The target is an L,D-transpeptidase from Corynebacterium, possibly a single domain of it: LEPRALAVDVDARPRPEPCPASARACVDIDGQRTWLQEGGQVSYGPVQISSGSPGPDTETPRGSFRVTYKVRDEISREFNNAPMPYAVYFTYNSHAFHEGNPNVPSAGCIHLSHDAAVTFFDSLQPGDEVFIY

The starting antibody Fv, numbered sequentially along each chain, is: VH: EVQLQESGPSLVKPSQTLSLTCSVTGDSITSGLWSWIRKFPGNKLEYMGYIHDDGYTDYHPSLKSRISITRDTSKNQHYLQLSSVTTEDTATYYCANNKMYYWGEGTLVTVSA VL: DIVLTQSPATLSVTPGDSVSLSCRASQSVINDVHWYQQKSHESPRLLIKYASTSMSGIPSRFSGSGSGTDFTLSINSVETEDFGMYFCQQSLQIPPTFGGGTKLEIK

Computed backbone of the complex, before any changes:
Amino acid sequence: LEPRALAVDVDARPRPEPCPASARACVDIDGQRTWLQEGGQVSYGPVQISSGSPGPDTETPRGSFRVTYKVRDEISREFNNAPMPYAVYFTYNSHAFHEGNPNVPSAGCIHLSHDAAVTFFDSLQPGDEVFIY
Amino acid sequence: EVQLQESGPSLVKPSQTLSLTCSVTGDSITSGLWSWIRKFPGNKLEYMGYIHDDGYTDYHPSLKSRISITRDTSKNQHYLQLSSVTTEDTATYYCANNKMYYWGEGTLVTVSA
Amino acid sequence: DIVLTQSPATLSVTPGDSVSLSCRASQSVINDVHWYQQKSHESPRLLIKYASTSMSGIPSRFSGSGSGTDFTLSINSVETEDFGMYFCQQSLQIPPTFGGGTKLEIK
């Protein structure tokens, strides 16, 4: 008999500290994971990400932010016209979640796989809190 | 290429509402964040707020009770209203795109009895 | 709000001098600082984005540097058309905020 304890825990989990219940999206930089939540309960994810390389010019900022705007087919003029599909900005205009390779560090944005990027894009709205730790 | 032009009265009496229009050519209002900024005598710049392409607005906390930014996408215009003005609202008012790459020419609004 | 402190408030120079303008943020803004020039009766003109990236068409004598909280705009060999106001601006946090400006004027 295979014990049920060997299965992956499928129960819903409370959000990890320090992510506040008010946040709609949470990002764990050290764990390289992000998720969506409703009222402090995980509603999507966690999923793998990559974030900015260490260093003052490339690191992803930590703290509390709010979604500012979204662009489905964004092009980053700041980074040599790199495509940024399904961009969800959480700073005025410099940092976003977007579709990219979650195994390759960024210059500050948060890379999501395609399915995650679409889900974040469809779920997050301007004004939603994004907490990054 | 985007071009922006502010228009509206240059003189407003205290306690009235300041109303300005930003007319945009070469781009649509629905292409991002469109901001209002003002420059006081003495060269102090203050971000006032924005409207984004789905109509969501965000306002500087110090202005939140008095400011309204709206849009009319059929005219490719967005509007600033600032109520209950005082002489301390005398400034040059600019509209700008969401990256502040393109600014309008600015319009001086004087609040005076 | 993130406060940007520019110094000096006024720089009086002779054309040909080289100058540095300082912008200090009250907390880290990583590299999300932008520099604007504003001459009399003109709109602000973006010179440098993201601390060090020059906009197209900006003379090479303008350069930016810094990260975190301390940023510098350098003008190598000031020309007569450079006189005016210079502002830094951060866009990491809402609301975006501006420094108080540095006036570059002829000696």
């Amino acid at each position: 008999l295979e014990p049920r304890a060997l299965a992956v825990d499928v129960d819903a989990r409370p959000r990890p500290e320090p992510c506040p219940a008010s946040a709609r999206a949470c990002v764990d930089i050290d764990g390289q994971r992000t998720w969506l939540q409703e009222g402090g309960q995980v509603s999507y994810g966690p999923v793998q990400i990559s974030s900015g390389s260490p260093g003052p010019d490339t690191e992803t900022p930590r703290g509390s932010f709010r979604v500012t705007y979204k662009v489905r087919d964004e092009i980053s003029r700041e980074f040599n016209n790199a495509p940024m599909p399904y961009a969800v900005y959480f700073t005025y205009n410099s940092h976003a979640f977007h579709e990219g390779n979650p195994n390759v560090p960024s210059a500050g944005c948060i890379h999501l796989s395609h399915d995650a990027a679409v889900t974040f894009f469809d779920s997050l709205q301007p004004g939603d809190e994004v907490f990054i730790y | 290429e985007v071009q922006l032009q502010e228009s509206g009265p240059s003189l407003v009496k205290p306690s009235q509402t300041l109303s300005l229009t930003c007319s945009v050519t070469g781009d649509s209002i629905t292409s991002g964040l469109w901001s209002w900024i003002r420059k006081f005598p003495g060269n102090k710049l203050e971000y006032m707020g924005y409207i984004h392409d789905d109509g969501y607005t965000d306002y500087h906390p110090s202005l939140k009770s008095r400011i309204s930014i709206t849009r009319d996408t059929s005219k490719n215009q967005h509007y600033l209203q600032l109520s209950s003005v005082t002489t301390e609202d005398t400034a040059t008012y600019y509209c700008a795109n969401n990256k502040m790459y393109y600014w309008g020419e600015g319009t001086l609004v004087t609040v005076s009895a | 709000d993130i406060v940007l402190t520019q110094s000096p408030a006024t720089l009086s120079v002779t054309p040909g001098d080289s100058v540095s303008l300082s912008c200090r943020a009250s907390q880290s803004v990583i590299n999300d600082v932008h520099w604007y020039q504003q001459k009399s009766h003109e709109s602000p003109r973006l010179l440098i984005k993201y601390a060090s990236t020059s906009m197209s068409g900006i003379p090479s004598r303008f350069s930016g540097s810094g990260s975190g909280t301390d940023f510098t705009l350098s003008i190598n060999s000031v020309e007569t058309e450079d006189f005016g106001m210079y502002f830094c601006q951060q866009s990491l946090q809402i609301p975006p905020t501006f420094g108080g400006g540095t006036k570059l004027e002829i000696k």

All structures and outcomes here are computed predictions, untested by experiment.

Computationally, the binder carrying heavy-chain Tyr50Thr and Tyr56Asn binds far less favorably than the starting design. In CDR-H2, Tyr50 grazes target Thr68 and Tyr56 rests against target Pro126. With both rings gone, no reliable pose emerges, so the cost cannot be assigned to either mutation. The starting design remains the current lead.

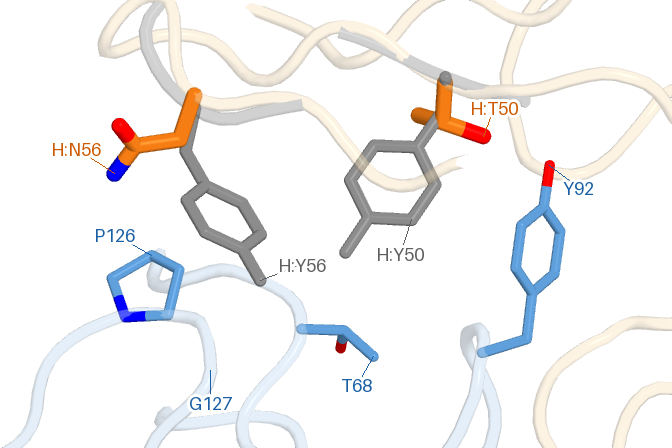
Heavy-chain Tyr50Thr and Tyr56Asn, laid onto the earlier pose near target Thr68 and Pro126, with old side chains gray, new ones orange and target residues blue. Dashes in these pictures mark polar contacts in a single prediction; the description keeps to bonds found in a majority of the models.

When heavy-chain Tyr56Ala and light-chain Asp32Leu are modeled, the complex is about as stable as before, and the lead is unchanged. Ala56 gives up target Pro126, while Leu32 in CDR-L1 trades a hydrogen bond to target Ser94 for contact with target Thr91. The pose shifts, loosening the hold on target Tyr92 but bringing heavy-chain Tyr50 against target Tyr69. These exchanges may cancel out.

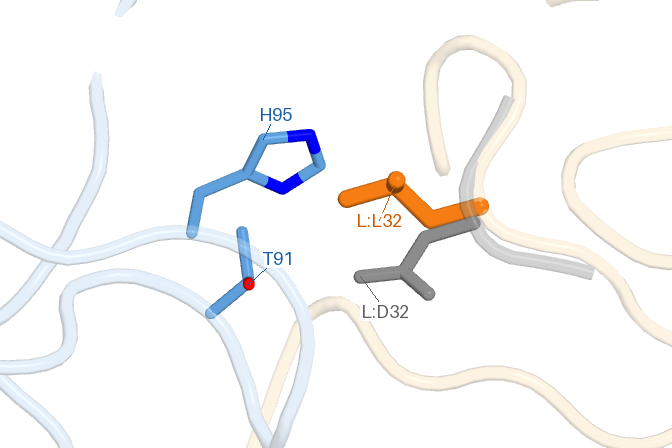
Light-chain Asp32Leu near target Thr91 and His95, with the old binder laid onto the new pose.

The light-chain Ile30Leu and Leu92Phe variant is seemingly a much weaker binder and is dropped. In the lead, Ile30 lies against target Glu59 and Pro61, and Leu92 against target Pro61 and Thr91. The variant cannot be placed reliably. Both replacements are hydrophobic, which suggests that shape matters around this proline.

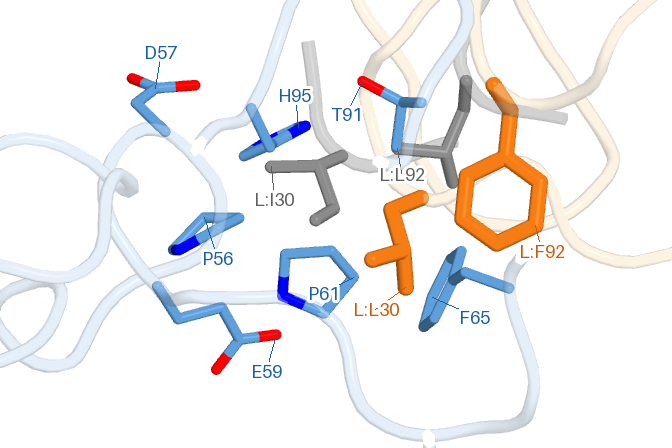
Light-chain Ile30Leu and Leu92Phe near target Glu59, Pro61 and Thr91.

With heavy-chain Asn98Leu and light-chain Asp32Asn, the binder is predicted to outperform the lead, and replaces it. Asn98 in CDR-H3 only brushed target Tyr69 and Asn93, whereas Leu98 meets target Tyr92, a ring well suited to a nonpolar partner. Asn32 keeps the hydrogen bond to target Ser94 without the negative charge. Either could help, even though heavy-chain Lys99 and Tyr101 lose their polar links to target Glu78.

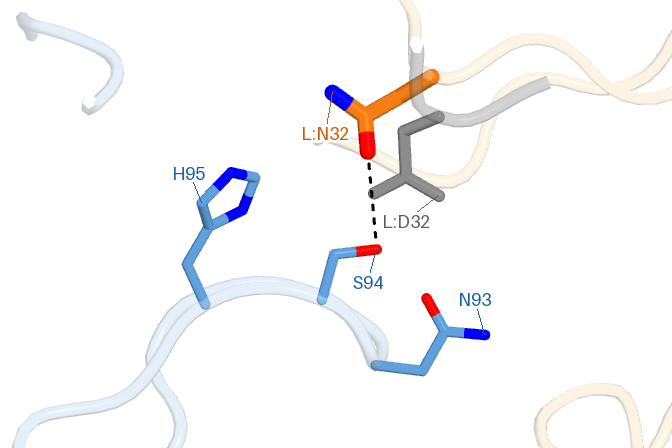
Light-chain Asp32Asn beside target Asn93, Ser94 and His95.

For predicted binding, heavy-chain Leu98Asn with light-chain Gln93Met is strongly detrimental, and neither is kept. The reversion removes the leucine from target Tyr92. In CDR-L3, Gln93 touches target Phe65 and donates a hydrogen bond to the backbone of target Ser64, which methionine's side chain cannot do. No dependable pose is found. The starting design tolerated Asn98, so the reversion is unlikely to be the whole explanation.

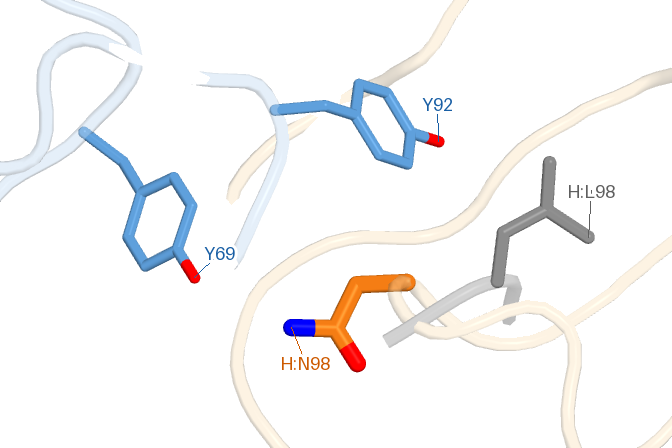
Heavy-chain Leu98Asn near target Tyr69 and Tyr92, with the variant laid onto the earlier pose.

In the model, heavy-chain Ser35Leu with light-chain Ile94Trp compares very unfavorably with the lead, which stays. Ser35 in CDR-H1 hydrogen-bonds to target Tyr92, and Ile94 sits against target Thr68. Leucine has no hydroxyl and both replacements are bulkier, so a lost bond or crowding could explain why the binder finds no settled position.

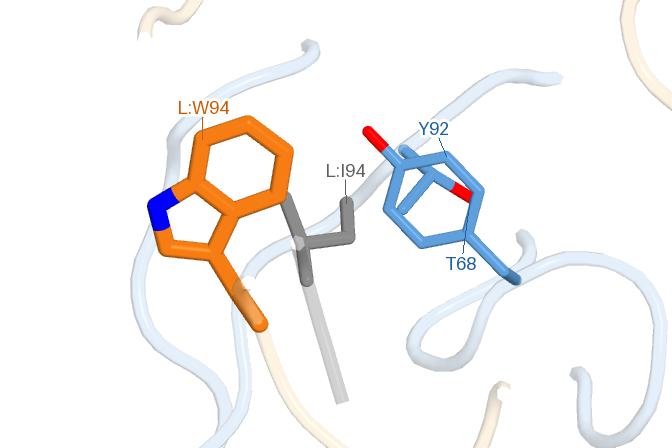
Light-chain Ile94Trp near target Thr68 and Tyr92.

Modeling heavy-chain Met100Phe and light-chain Tyr50Arg stabilizes the complex, making this variant the current lead. Met100 scarcely reached target Arg77, but Phe100 lies against it, and aromatic rings pair well with arginine's flat, charged end. In CDR-L2, Tyr50 contacted target Glu78 and hydrogen-bonded to target Ser94. Arg50 only skims them, though its charge complements the glutamate. Heavy-chain Tyr101 also gains a hydrogen bond to target Asn93.

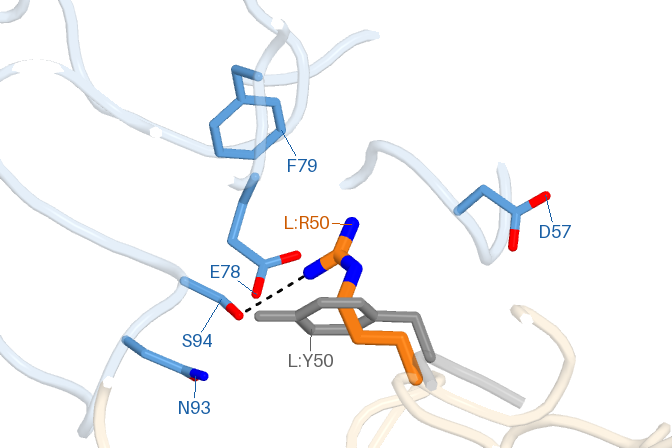
Light-chain Tyr50Arg near target Asp57, Glu78 and Ser94.

The light-chain Arg50Tyr and Gln93His variant appears no different in predicted binding, so the lead stands. Tyr50 recovers its hydrogen bond to target Ser94, while His93 keeps contact with target Phe65 but loses the bond to target Ser64. Unless the two mutations offset each other, arginine is optional here, hinting that heavy-chain Phe100 supplied the previous gain.

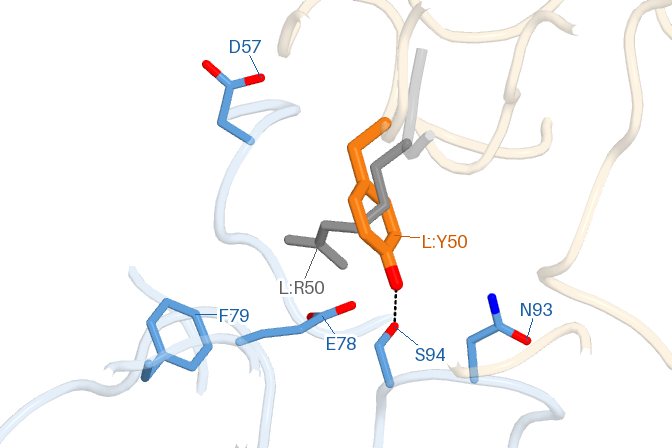
Light-chain Arg50Tyr near target Glu78, Asn93 and Ser94.

Assessed computationally, light-chain Gln93His with Pro96Leu outperforms the lead and is carried forward. His93 again rests on target Phe65, and Leu96 in CDR-L3 takes over proline's contact with target Tyr92. Heavy-chain Tyr50 now meets that ring too, and the backbone of heavy-chain Leu98 hydrogen-bonds to target Asn93. A snugger enclosure of the target tyrosine is a plausible cause, though neither mutation is tested alone.

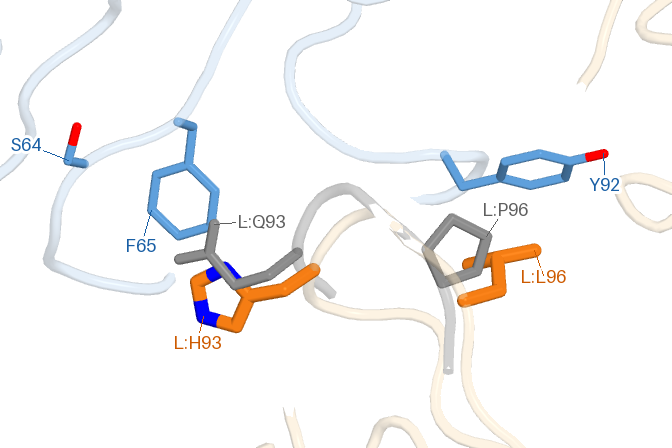
Light-chain Gln93His and Pro96Leu with target Ser64, Phe65 and Tyr92.

Heavy-chain Tyr50Thr with Tyr56Lys is expected to be very harmful to binding and is set aside. Tyr50 had lain against target Tyr92 and hydrogen-bonded to the backbone of target Thr68. Thr50 offers only a hydrogen bond to that tyrosine, which loses heavy-chain Ser35 and Leu98 as partners. Lys56 hardly reaches target Pro126. Since alanine was tolerated at position 56, suspicion falls on Thr50, although lysine may add its own cost.

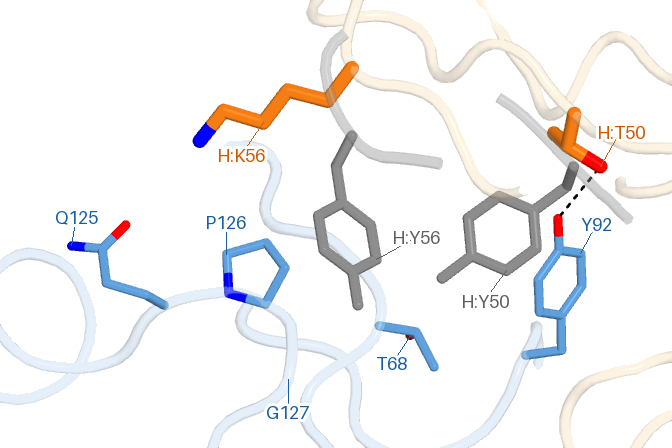
Heavy-chain Tyr50Thr and Tyr56Lys near target Thr68, Tyr92 and Pro126.

The binder carrying light-chain Asn31Arg and Ser91Arg is computed to bind far less favorably, leaving the lead in place. Arg31 exchanges a hydrogen bond to the backbone of target Pro56 for a salt bridge with target Asp57. Arg91 hydrogen-bonds to the backbone of target Tyr92, which serine only grazed. However, heavy-chain Ser35 and Leu98 lose their hold on that tyrosine. The long side chains may buy new contacts by disturbing more valuable ones.

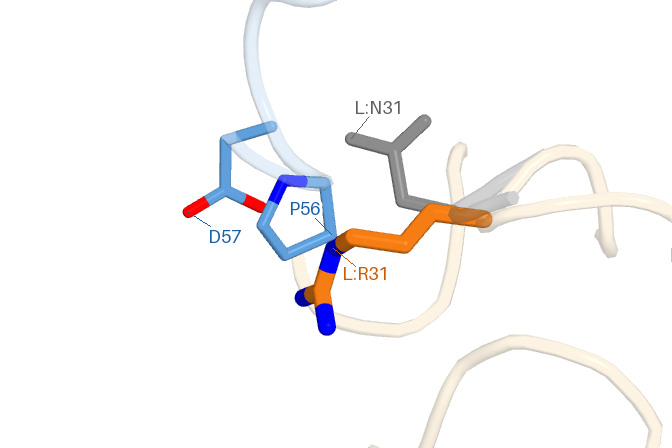
Light-chain Asn31Arg beside target Pro56 and Asp57.

When heavy-chain Tyr50Asn and light-chain Leu96Ala are modeled, the complex is essentially unaffected, and the lead is retained. Asn50 loses the bond to target Thr68 and has little contact with target Tyr92. Ala96 still touches that tyrosine and adds a backbone hydrogen bond to it. Heavy-chain Ser35 lets go, but Leu98 keeps its contact with the ring. New bonds from heavy-chain Asp27 to target Arg77 and heavy-chain Tyr101 to target Glu78 may compensate. Neither large side chain seems indispensable.

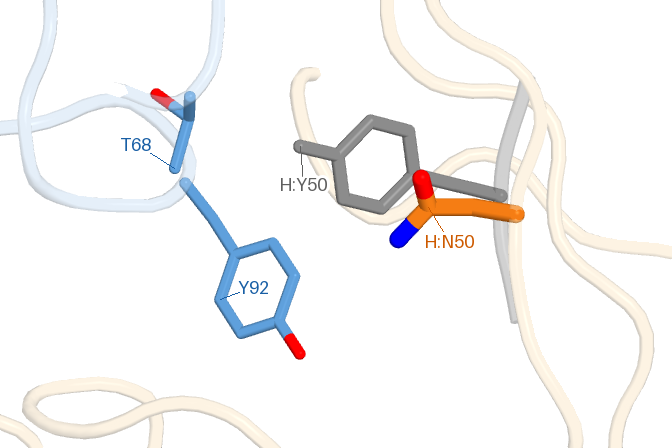
Heavy-chain Tyr50Asn near target Thr68 and Tyr92.

Modeled with the target, the heavy-chain Leu98His and Phe100Leu variant looks like a much weaker binder and is discarded. His98 lies against target Tyr69, giving up the leucine's contacts with target Tyr92 and Asn93. Leu100 does not hold target Arg77, and heavy-chain Lys99 loses a salt bridge with target Glu74. The damage seems spread across CDR-H3.

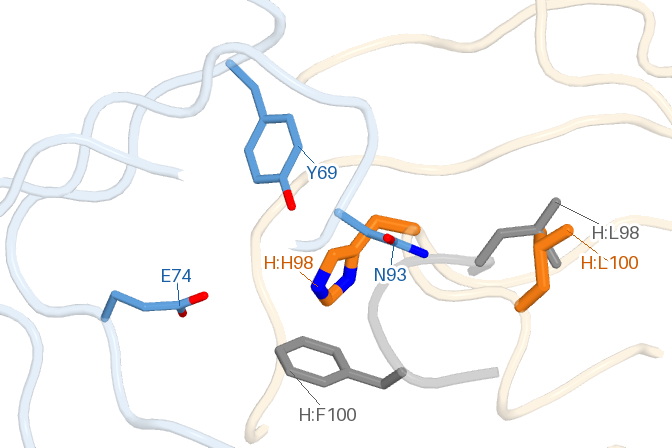
Heavy-chain Leu98His and Phe100Leu near target Tyr69, Glu74 and Asn93, with the old binder laid onto the new pose.

With heavy-chain Tyr50Ile and light-chain Leu96Ile, the binder is predicted to underperform the lead by a wide margin. Both isoleucines still touch target Tyr92, and the lost bond to target Thr68 explains little, since the Asn50 variant lacks it too. Side chains that branch next to the backbone, as isoleucine and threonine do, may fit heavy-chain position 50 poorly, but the contacts do not establish this.

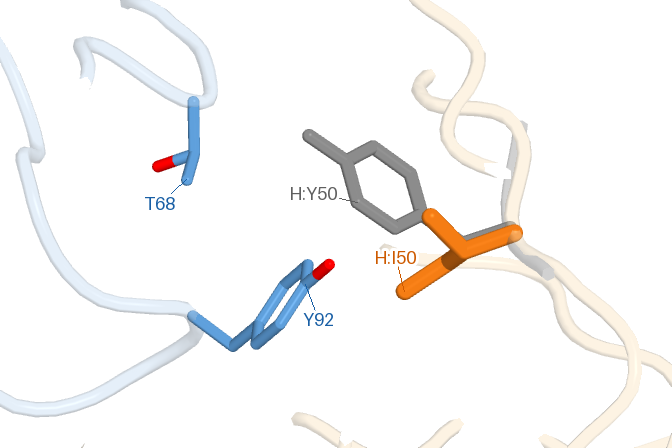
Heavy-chain Tyr50Ile near target Thr68 and Tyr92.

The best design overall carries heavy-chain Asn98Leu and Met100Phe with light-chain Asp32Asn, Tyr50Arg, Gln93His and Pro96Leu. It has a confidently modeled interface and is predicted to bind far better than the start: VH: EVQLQESGPSLVKPSQTLSLTCSVTGDSITSGLWSWIRKFPGNKLEYMGYIHDDGYTDYHPSLKSRISITRDTSKNQHYLQLSSVTTEDTATYYCANLKFYYWGEGTLVTVSA VL: DIVLTQSPATLSVTPGDSVSLSCRASQSVINNVHWYQQKSHESPRLLIKRASTSMSGIPSRFSGSGSGTDFTLSINSVETEDFGMYFCQQSLHIPLTFGGGTKLEIK

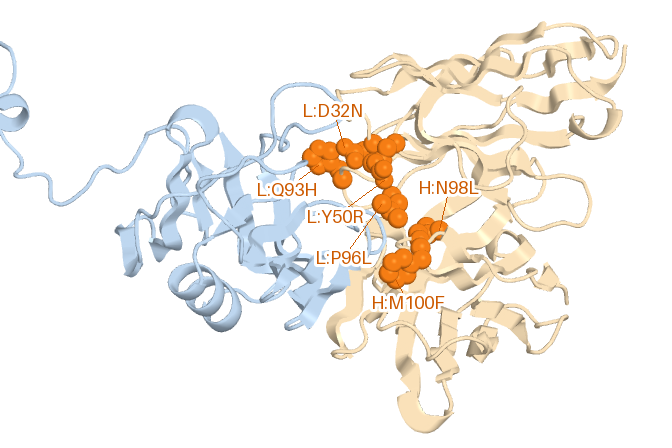
The final complex, with the target pale blue, the binder pale orange and side chains that differ from the start as orange spheres.

The predictions favor a binder that surrounds target Tyr92 with well-fitted, mostly nonpolar side chains. Here these are heavy-chain Leu33, Tyr50 and Leu98 and light-chain Ile94 and Leu96, with heavy-chain Ser35 adding a hydrogen bond. Heavy-chain position 50 and light-chain position 96 also accept asparagine and alanine as a pair.

Around that center, the models favor an aromatic ring at heavy-chain position 100 against target Arg77, and aliphatic light-chain Ile30 and Leu92 against target Pro61. Heavy-chain Lys99 and light-chain Arg50 form salt bridges with target Glu74 and Glu78, though tyrosine appears workable in place of the arginine. Light-chain position 93 accepts histidine or glutamine beside target Phe65.

Because mutations come in pairs, the cautions are provisional. The predictions disfavor threonine or isoleucine at heavy-chain position 50, extra bulk at heavy-chain position 35 or light-chain positions 91, 92 and 94, and new charged contacts that come at the expense of the hold on target Tyr92.